User: The target is a RidA family protein from a Chloroflexota bacterium.

Target sequence: MTERRRVHSNPAFEAQFAYCRAIRVGNLVHLSGTAAVEPDGSVTPGGVGPQTARCLAIITAALEEQGASVADVVHVRIYITDISQYEATAEHLQAAFGGAPPTSTMVEVSGLVDPEMMVEIEAEAIIDPERDAAD

Starting binder: SLAEERRRLAREMAEIIREGARERGLEARFRLYEASDRSLQLIARVDDERTGERYTYVVTFINPSPDSPEIKIYISVDPIPLPR

The two are predicted to dock like this:
Amino acid sequence: MTERRRVHSNPAFEAQFAYCRAIRVGNLVHLSGTAAVEPDGSVTPGGVGPQTARCLAIITAALEEQGASVADVVHVRIYITDISQYEATAEHLQAAFGGAPPTSTMVEVSGLVDPEMMVEIEAEAIIDPERDAAD
Amino acid sequence: SLAEERRRLAREMAEIIREGARERGLEARFRLYEASDRSLQLIARVDDERTGERYTYVVTFINPSPDSPEIKIYISVDPIPLPR
Repeated sequence: MTERRRVHSNPAFEAQFAYCRAIRVGNLVHLSGTAAVEPDGSVTPGGVGPQTARCLAIITAALEEQGASVADVVHVRIYITDISQYEATAEHLQAAFGGAPPTSTMVEVSGLVDPEMMVEIEAEAIIDPERDAAD
Repeated sequence: SLAEERRRLAREMAEIIREGARERGLEARFRLYEASDRSLQLIARVDDERTGERYTYVVTFINPSPDSPEIKIYISVDPIPLPR
């Protein structure tokens, strides 16, 4: 029997749409597309930069709950509603991934579930048992 | 150095989180991650069995450019249901 470990970060909404924030199977962790939502349900203010930071913070917390870290991320896909603002994501992507860069796709989409959402990020991680066993 | 200043601020933030948790009778657990040459993450987890939630703090300290002494700080706190 293959164990599947799920993490929820927004349980009511996740239950409504039948998904979880992250699922771990063995060393694979897959994270749902994550938009910039504050704990009270509001969209993070301040535009693409702060929203990118918030998306990555939610993803980081879910990875840590699964026994993983941002260093284990191997792929990201970034959905942005205004591609002309792509440079505003850079400092936050560097801050999370600069030491262990994943593969990456960024594309413009016509919209996200809330019109104030400008960025959504999905990620996949593979936990490295060699790194975890060292020290 | 810029890295030393980021760590100093992270230590100050950790003490604020620890004291806030202690005032509620809770313990905070911390992890530091040097995510790049311009960024540091402080991750704190505070379990509250009364609410059934883990409060996970992700605090990111960023020098926006390699020659700027300014540090941007981003703070996120999320409740996650405790396992079980």

Model: All structures and effects described here come from a structure prediction model, and no binding was measured.

User: Is P81G in the binder expected to be affinity-enhancing or affinity-reducing?

Model: Expected to be reducing. P81, on the binder's fourth strand, rests against target P11, whereas glycine only grazes target V7, H8 and E65. Binder I80 picks up contacts with target S9, A61 and E65, but these apparently cannot make up for losing proline's rigid ring. The starting design remains the reference.

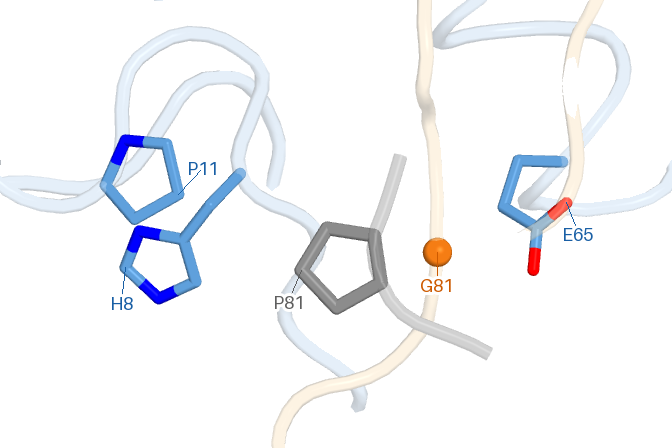
P81G near target H8, P11 and E65, with the old side chain gray, the new one orange and target residues blue. Here and below, any dashes link polar atoms that lie close in one sampled model; only those that persist from model to model count as bonds in the text.

User: Would you expect Y74F to loosen this binder's hold on the target?

Model: No, the predicted hold is about the same. Either ring at this fourth-strand position lies against target A53 and H92, which suggests the hydroxyl adds little here. Binder I80 gains contact with target A61 and E65, to no clear benefit. The reference keeps Y74.

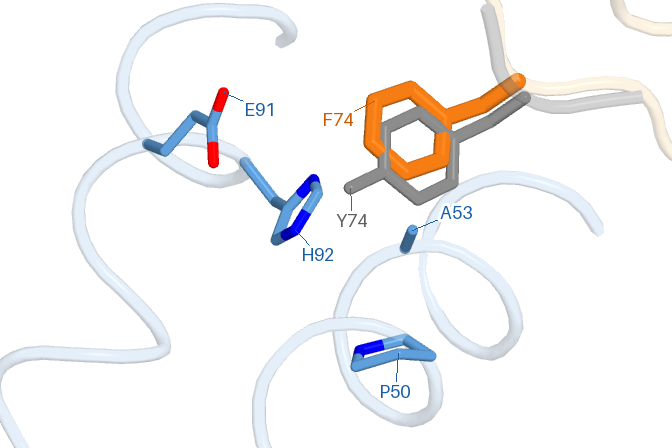
Y74F with target P50, A53, E91 and H92.

User: Should the R31M variant be considered a downgrade from the reference?

Model: Yes, a large predicted downgrade. R31, on the first strand, forms a salt bridge with target E64. Methionine is long but uncharged, so it cannot make that pairing, and the model finds no reliable placement for the variant. R31 stays.

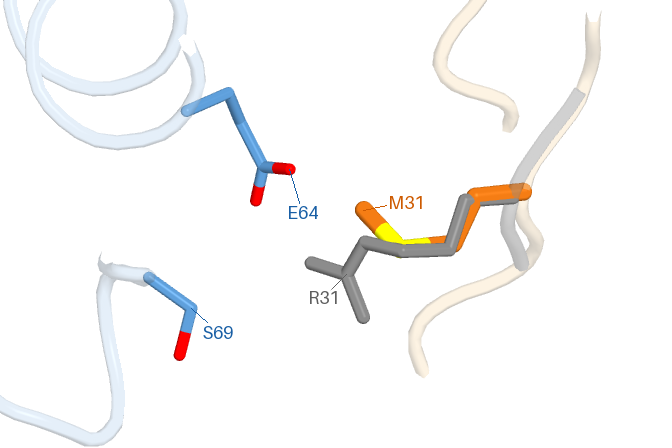
R31M laid onto the reference pose, with target E64 and S69.

User: Is I62F expected to raise or lower affinity?

Model: Expected to raise it. On the third strand, I62 touches only target A95, while phenylalanine spreads across E91, Q94 and A95. The broad ring probably covers this helix surface better. Elsewhere, binder R38 gains a hydrogen bond to target Q94, binder R31 meets target D135 and binder P79 meets target P39, though Y74 leaves target A53. This variant becomes the reference.

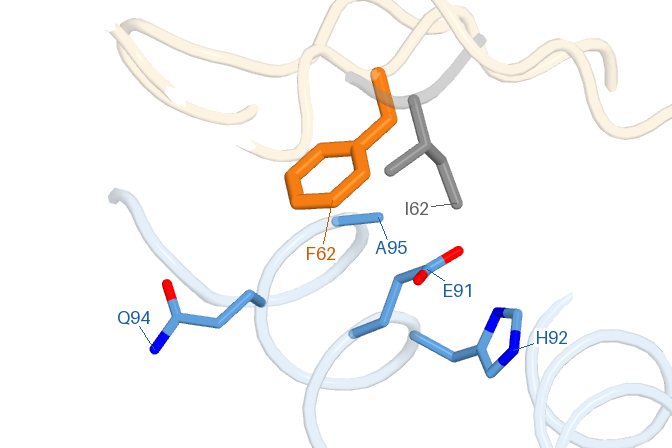
I62F with target E91, H92, Q94 and A95.

User: Would you expect A35N to loosen the hold?

Model: Yes, it is predicted to loosen greatly. A35, on the first strand, makes a backbone-to-backbone hydrogen bond with target G99. Such a close approach may leave no room for a larger, polar side chain, though that is uncertain because the variant cannot be positioned with confidence. A35 is retained.

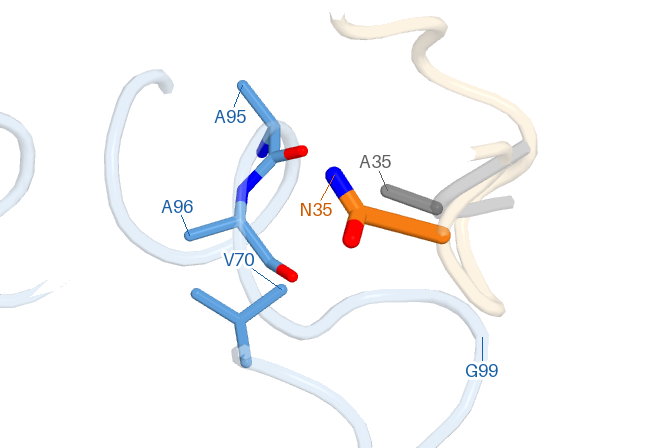
A35N laid onto the reference pose, with target V70, A95, A96 and G99.

User: Does R31H count as a downgrade?

Model: Yes, a severe one in the prediction. In the current reference, R31 forms salt bridges with target E64 and D135. Histidine keeps no stable contact, the binder shifts, and its T56 comes off target A61. Histidine is shorter and mostly neutral, so, together with the methionine result, this suggests a need for a long, positive side chain. R31 stays.

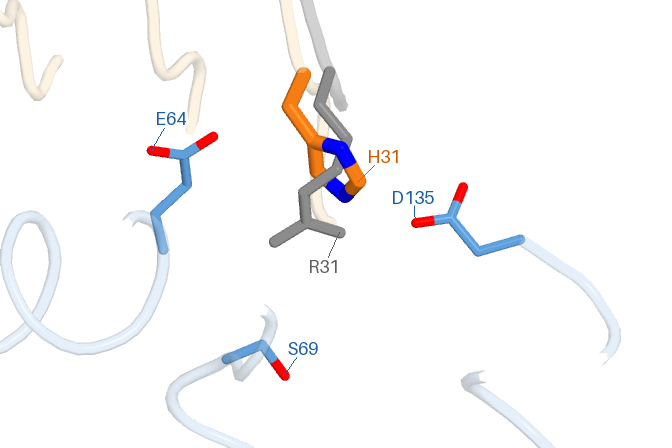
R31H with target E64, S69 and D135.

User: Is P79V expected to enhance or reduce affinity?

Model: Expected to enhance it. Both residues sit against target P39, so the differences lie elsewhere. The backbone of binder V77 gains a hydrogen bond to target R54, and binder I80 and P81 reach target S9, while R31 loses target D135 and S36 loses target G98. Valine favors extended backbones and may let the fourth strand settle better. P79V joins I62F in the reference.

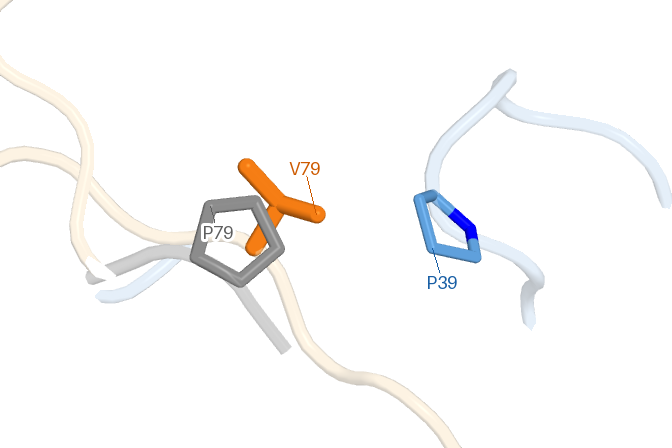
P79V with target P39.

User: Would you expect F62L to weaken the binder's grip?

Model: Yes, the modelled grip weakens. Leucine keeps target E91 but gives up Q94 and A95, presumably because it covers less surface than the ring. Binder R38 and Y33 also lose their hydrogen bonds to target Q94 and the A71 backbone. New contacts from binder R45 and Y74 do not offset this, and F62 stays.

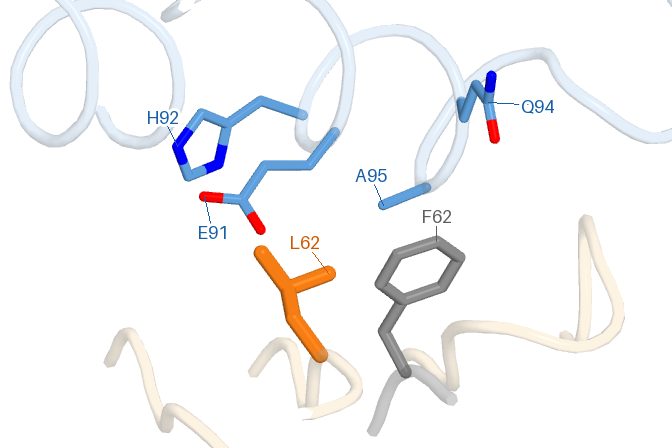
F62L with target E91, H92, Q94 and A95.

User: Should we regard R45N as a downgrade from the reference?

Model: Yes, a predicted downgrade. R45, on the second strand, pairs with the negative charge of target E65. Asparagine, short and neutral, makes no lasting contact with the target, and the missing salt bridge is the likely cost. Binder V58 gains target A61 while P81 loses target S9. The reference is unchanged.

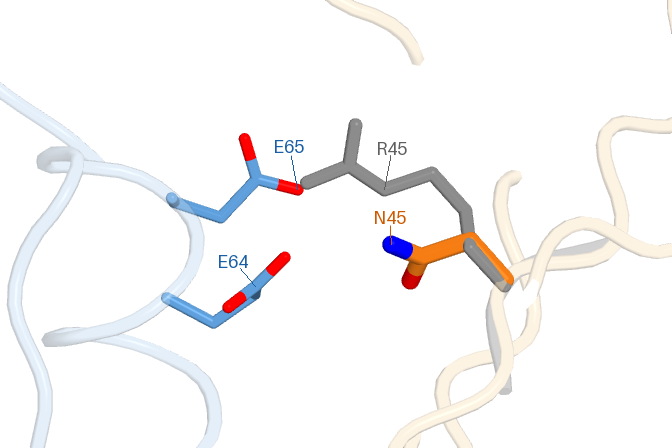
R45N with target E64 and E65.

User: Is V58Y expected to be affinity-enhancing or affinity-reducing?

Model: Expected to be strongly reducing. Tyrosine touches target A57 and T60, just as valine does from this third-strand position. However, binder T56, K72 and P81 lose their respective contacts with target A61, E91 and S9. The bulky ring may wedge the binder's sheet away from the helix. V58 is kept.

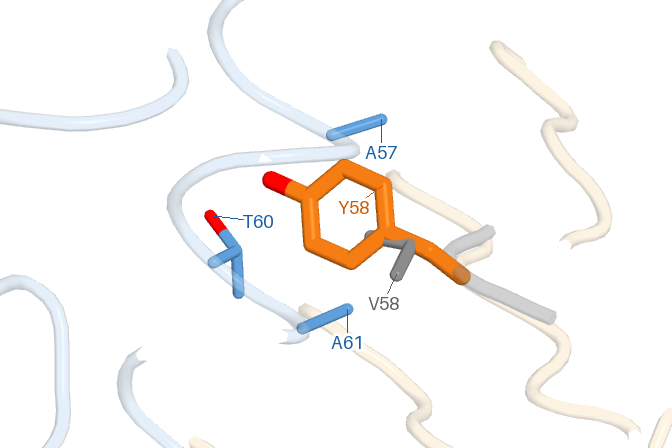
V58Y with target A57, T60 and A61.

User: Would you expect S76E to loosen the hold?

Model: Yes, the predicted hold loosens sharply. S76, on the fourth strand, hydrogen-bonds to target R54. Glutamate might seem a natural partner for arginine, but the model gives the variant no dependable binding arrangement. One possibility is that the longer, charged side chain does not fit where serine does. S76 stays.

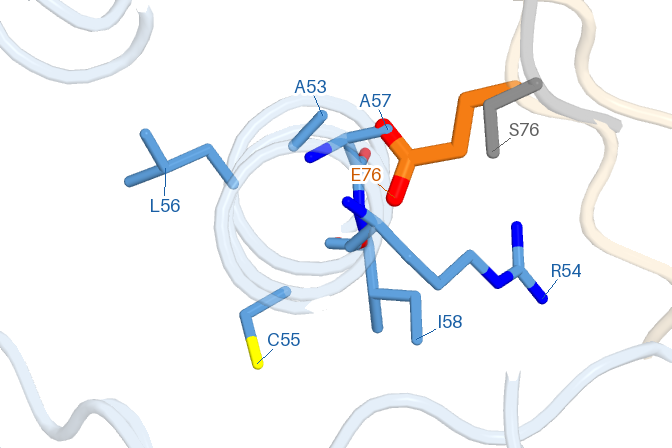
S76E laid onto the reference pose, with target A53, R54, C55, L56, A57 and I58.

User: Is the R45K variant a downgrade?

Model: No, it is predicted to be essentially a lateral move. Lysine preserves the salt bridge to target E65 and adds one to E64. The shifts at binder V58 and P81 match those seen with asparagine, so retained charge and reach probably explain why lysine fares better than asparagine. With no clear gain, the reference keeps R45.

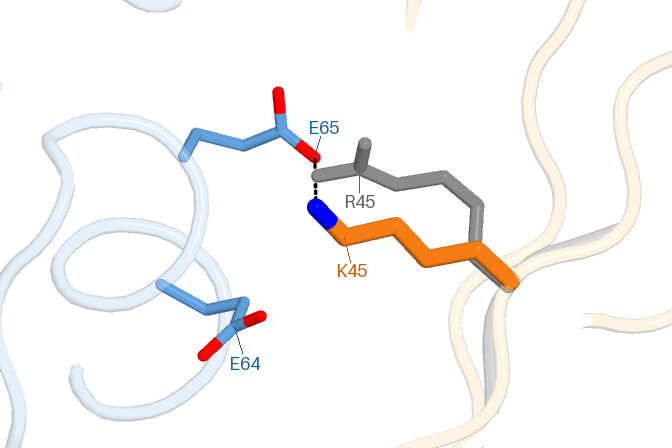
R45K with target E64 and E65.

User: Is D78E expected to raise or lower affinity?

Model: Expected to raise it. Glutamate keeps the salt bridge that aspartate makes from the fourth strand to target R54, and also lies against target I58 and A61. Its extra methylene seems to add packing without sacrificing the charge pair. The reference now carries I62F, P79V and D78E.

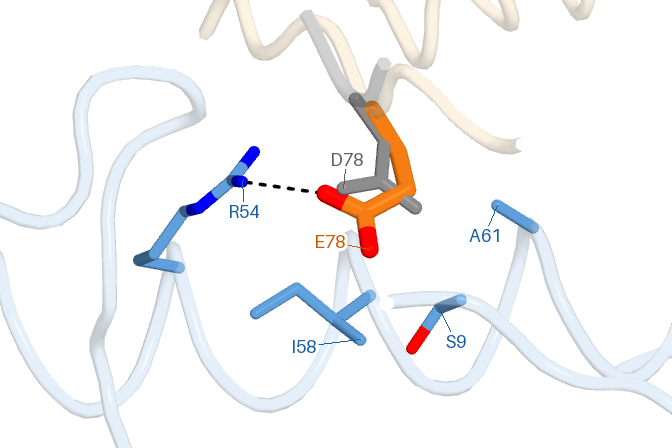
D78E with target S9, R54, I58 and A61.

User: Would you expect R54Y in the binder to loosen its hold?

Model: Yes, considerably, according to the model. The binder's own R54, on the third strand, forms a salt bridge with target E65. Tyrosine still touches E65 and hydrogen-bonds to it, but a neutral hydroxyl is probably a poor substitute for the charge. Binder Y33, E78 and I80 also lose contact with target A71, A61 and E65, respectively. The arginine stays.

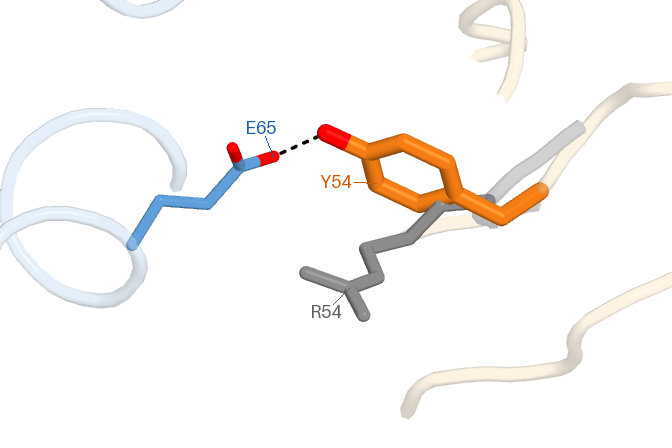
Binder R54Y with target E65.

User: Should E78F be considered a downgrade from the reference?

Model: Yes, a large computed downgrade. Phenylalanine lies against target R54, A57, I58 and A61 but cannot form the salt bridge. Binder S76 also loses its hydrogen bond to target R54, and T56 and V79 lose target A61 and P39. Packing at this position appears to help only while the negative charge remains. E78 is retained.

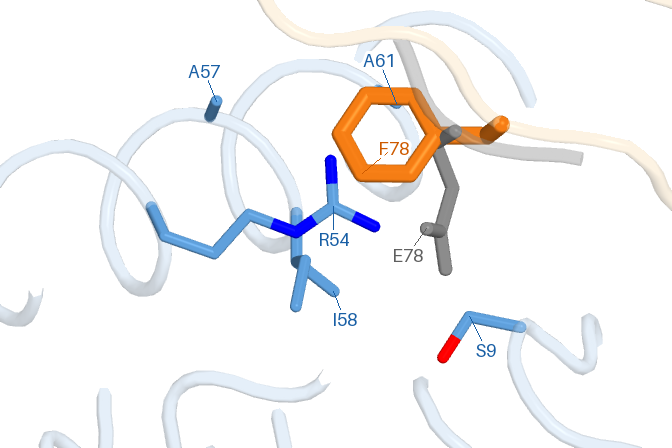
E78F with target S9, R54, A57, I58 and A61.

User: Is I80T expected to enhance or reduce affinity?

Model: Expected to reduce it greatly. I80, on the fourth strand, nestles against target S9 and E65. With the smaller, more polar threonine, the model cannot settle on a placement for the binder. Isoleucine's nonpolar bulk may help anchor this end of the strand, so it stays.

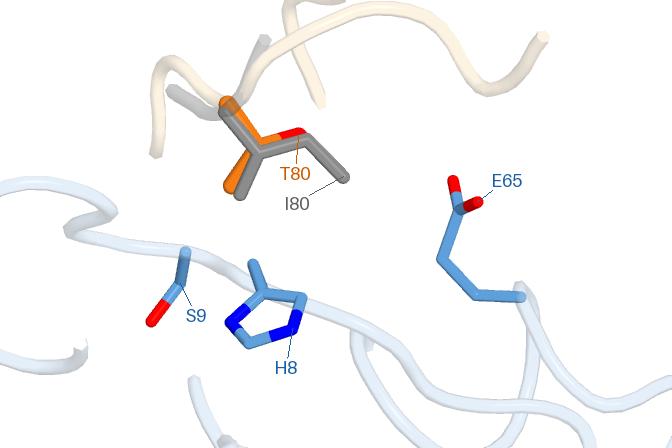
I80T laid onto the reference pose, with target H8, S9 and E65.

User: With E78 now in place, would you expect F62L to loosen the hold?

Model: Yes, the predicted hold loosens, this time by a wide margin. Leucine again touches target E91 without reaching Q94 or A95. Binder Y33 and S39 lose their hydrogen bonds to the target backbone at A71 and A95, although R45 gains one at E64. The contacts do not clearly explain why the penalty is larger now. F62 stays.

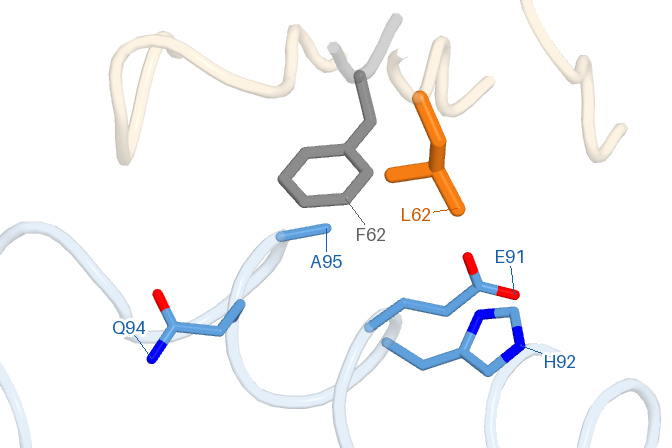
F62L with target E91, H92, Q94 and A95.

User: Would F62Y be a downgrade?

Model: No, the prediction is about level with the reference. Tyrosine loses target E91 but still covers Q94 and A95, which leucine misses. This suggests that the aromatic ring is what counts and the hydroxyl brings no net benefit. The reference keeps F62.

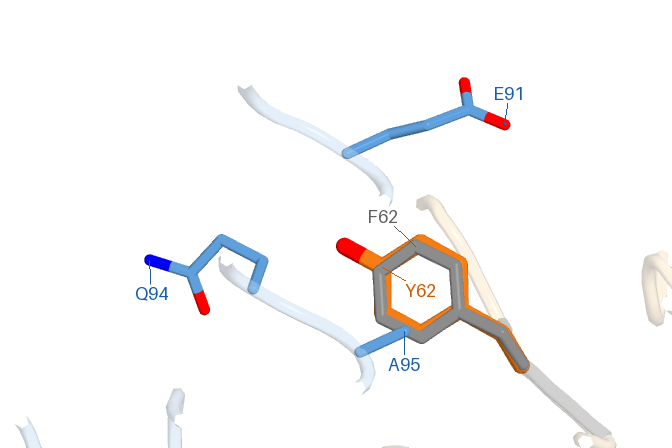
F62Y with target E91, Q94 and A95.

User: Which design is best overall, and what does this target want from a binder?

Model: The best design combines I62F, D78E and P79V. It is predicted to be far better than the start, with a confidently modelled interface.

Final binder: SLAEERRRLAREMAEIIREGARERGLEARFRLYEASDRSLQLIARVDDERTGERYTYVVTFFNPSPDSPEIKIYISVEVIPLPR

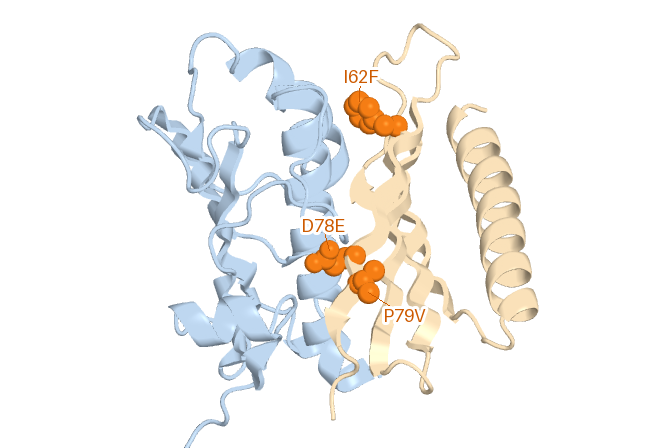
The whole final complex, with the target pale blue, the binder pale orange and side chains that differ from the start as orange spheres.

The predictions favor a sheet that matches the charges on the target's helices. Target E64 and E65 call for arginine at binder positions 31 and 54. Position 45 does better with arginine or lysine than with asparagine, although it makes no steady contact in the final model. Target R54 is best met by the small hydrogen-bonding S76 and by glutamate at 78, which supplies both charge and packing.

The predictions also favor an aromatic ring at binder position 62 over target Q94 and A95, and either phenylalanine or tyrosine at 74 against target H92. Compact side chains suit A35, beside target G99, and V58, against target A57 and T60. At the end of the fourth strand, V79, I80 and P81 are favored against target P39, S9 and P11.

The changes to avoid, in these models, are neutralizing the salt-bridging residues, enlarging positions 35, 58 or 76, and trimming the nonpolar side chains at 62, 80 or 81.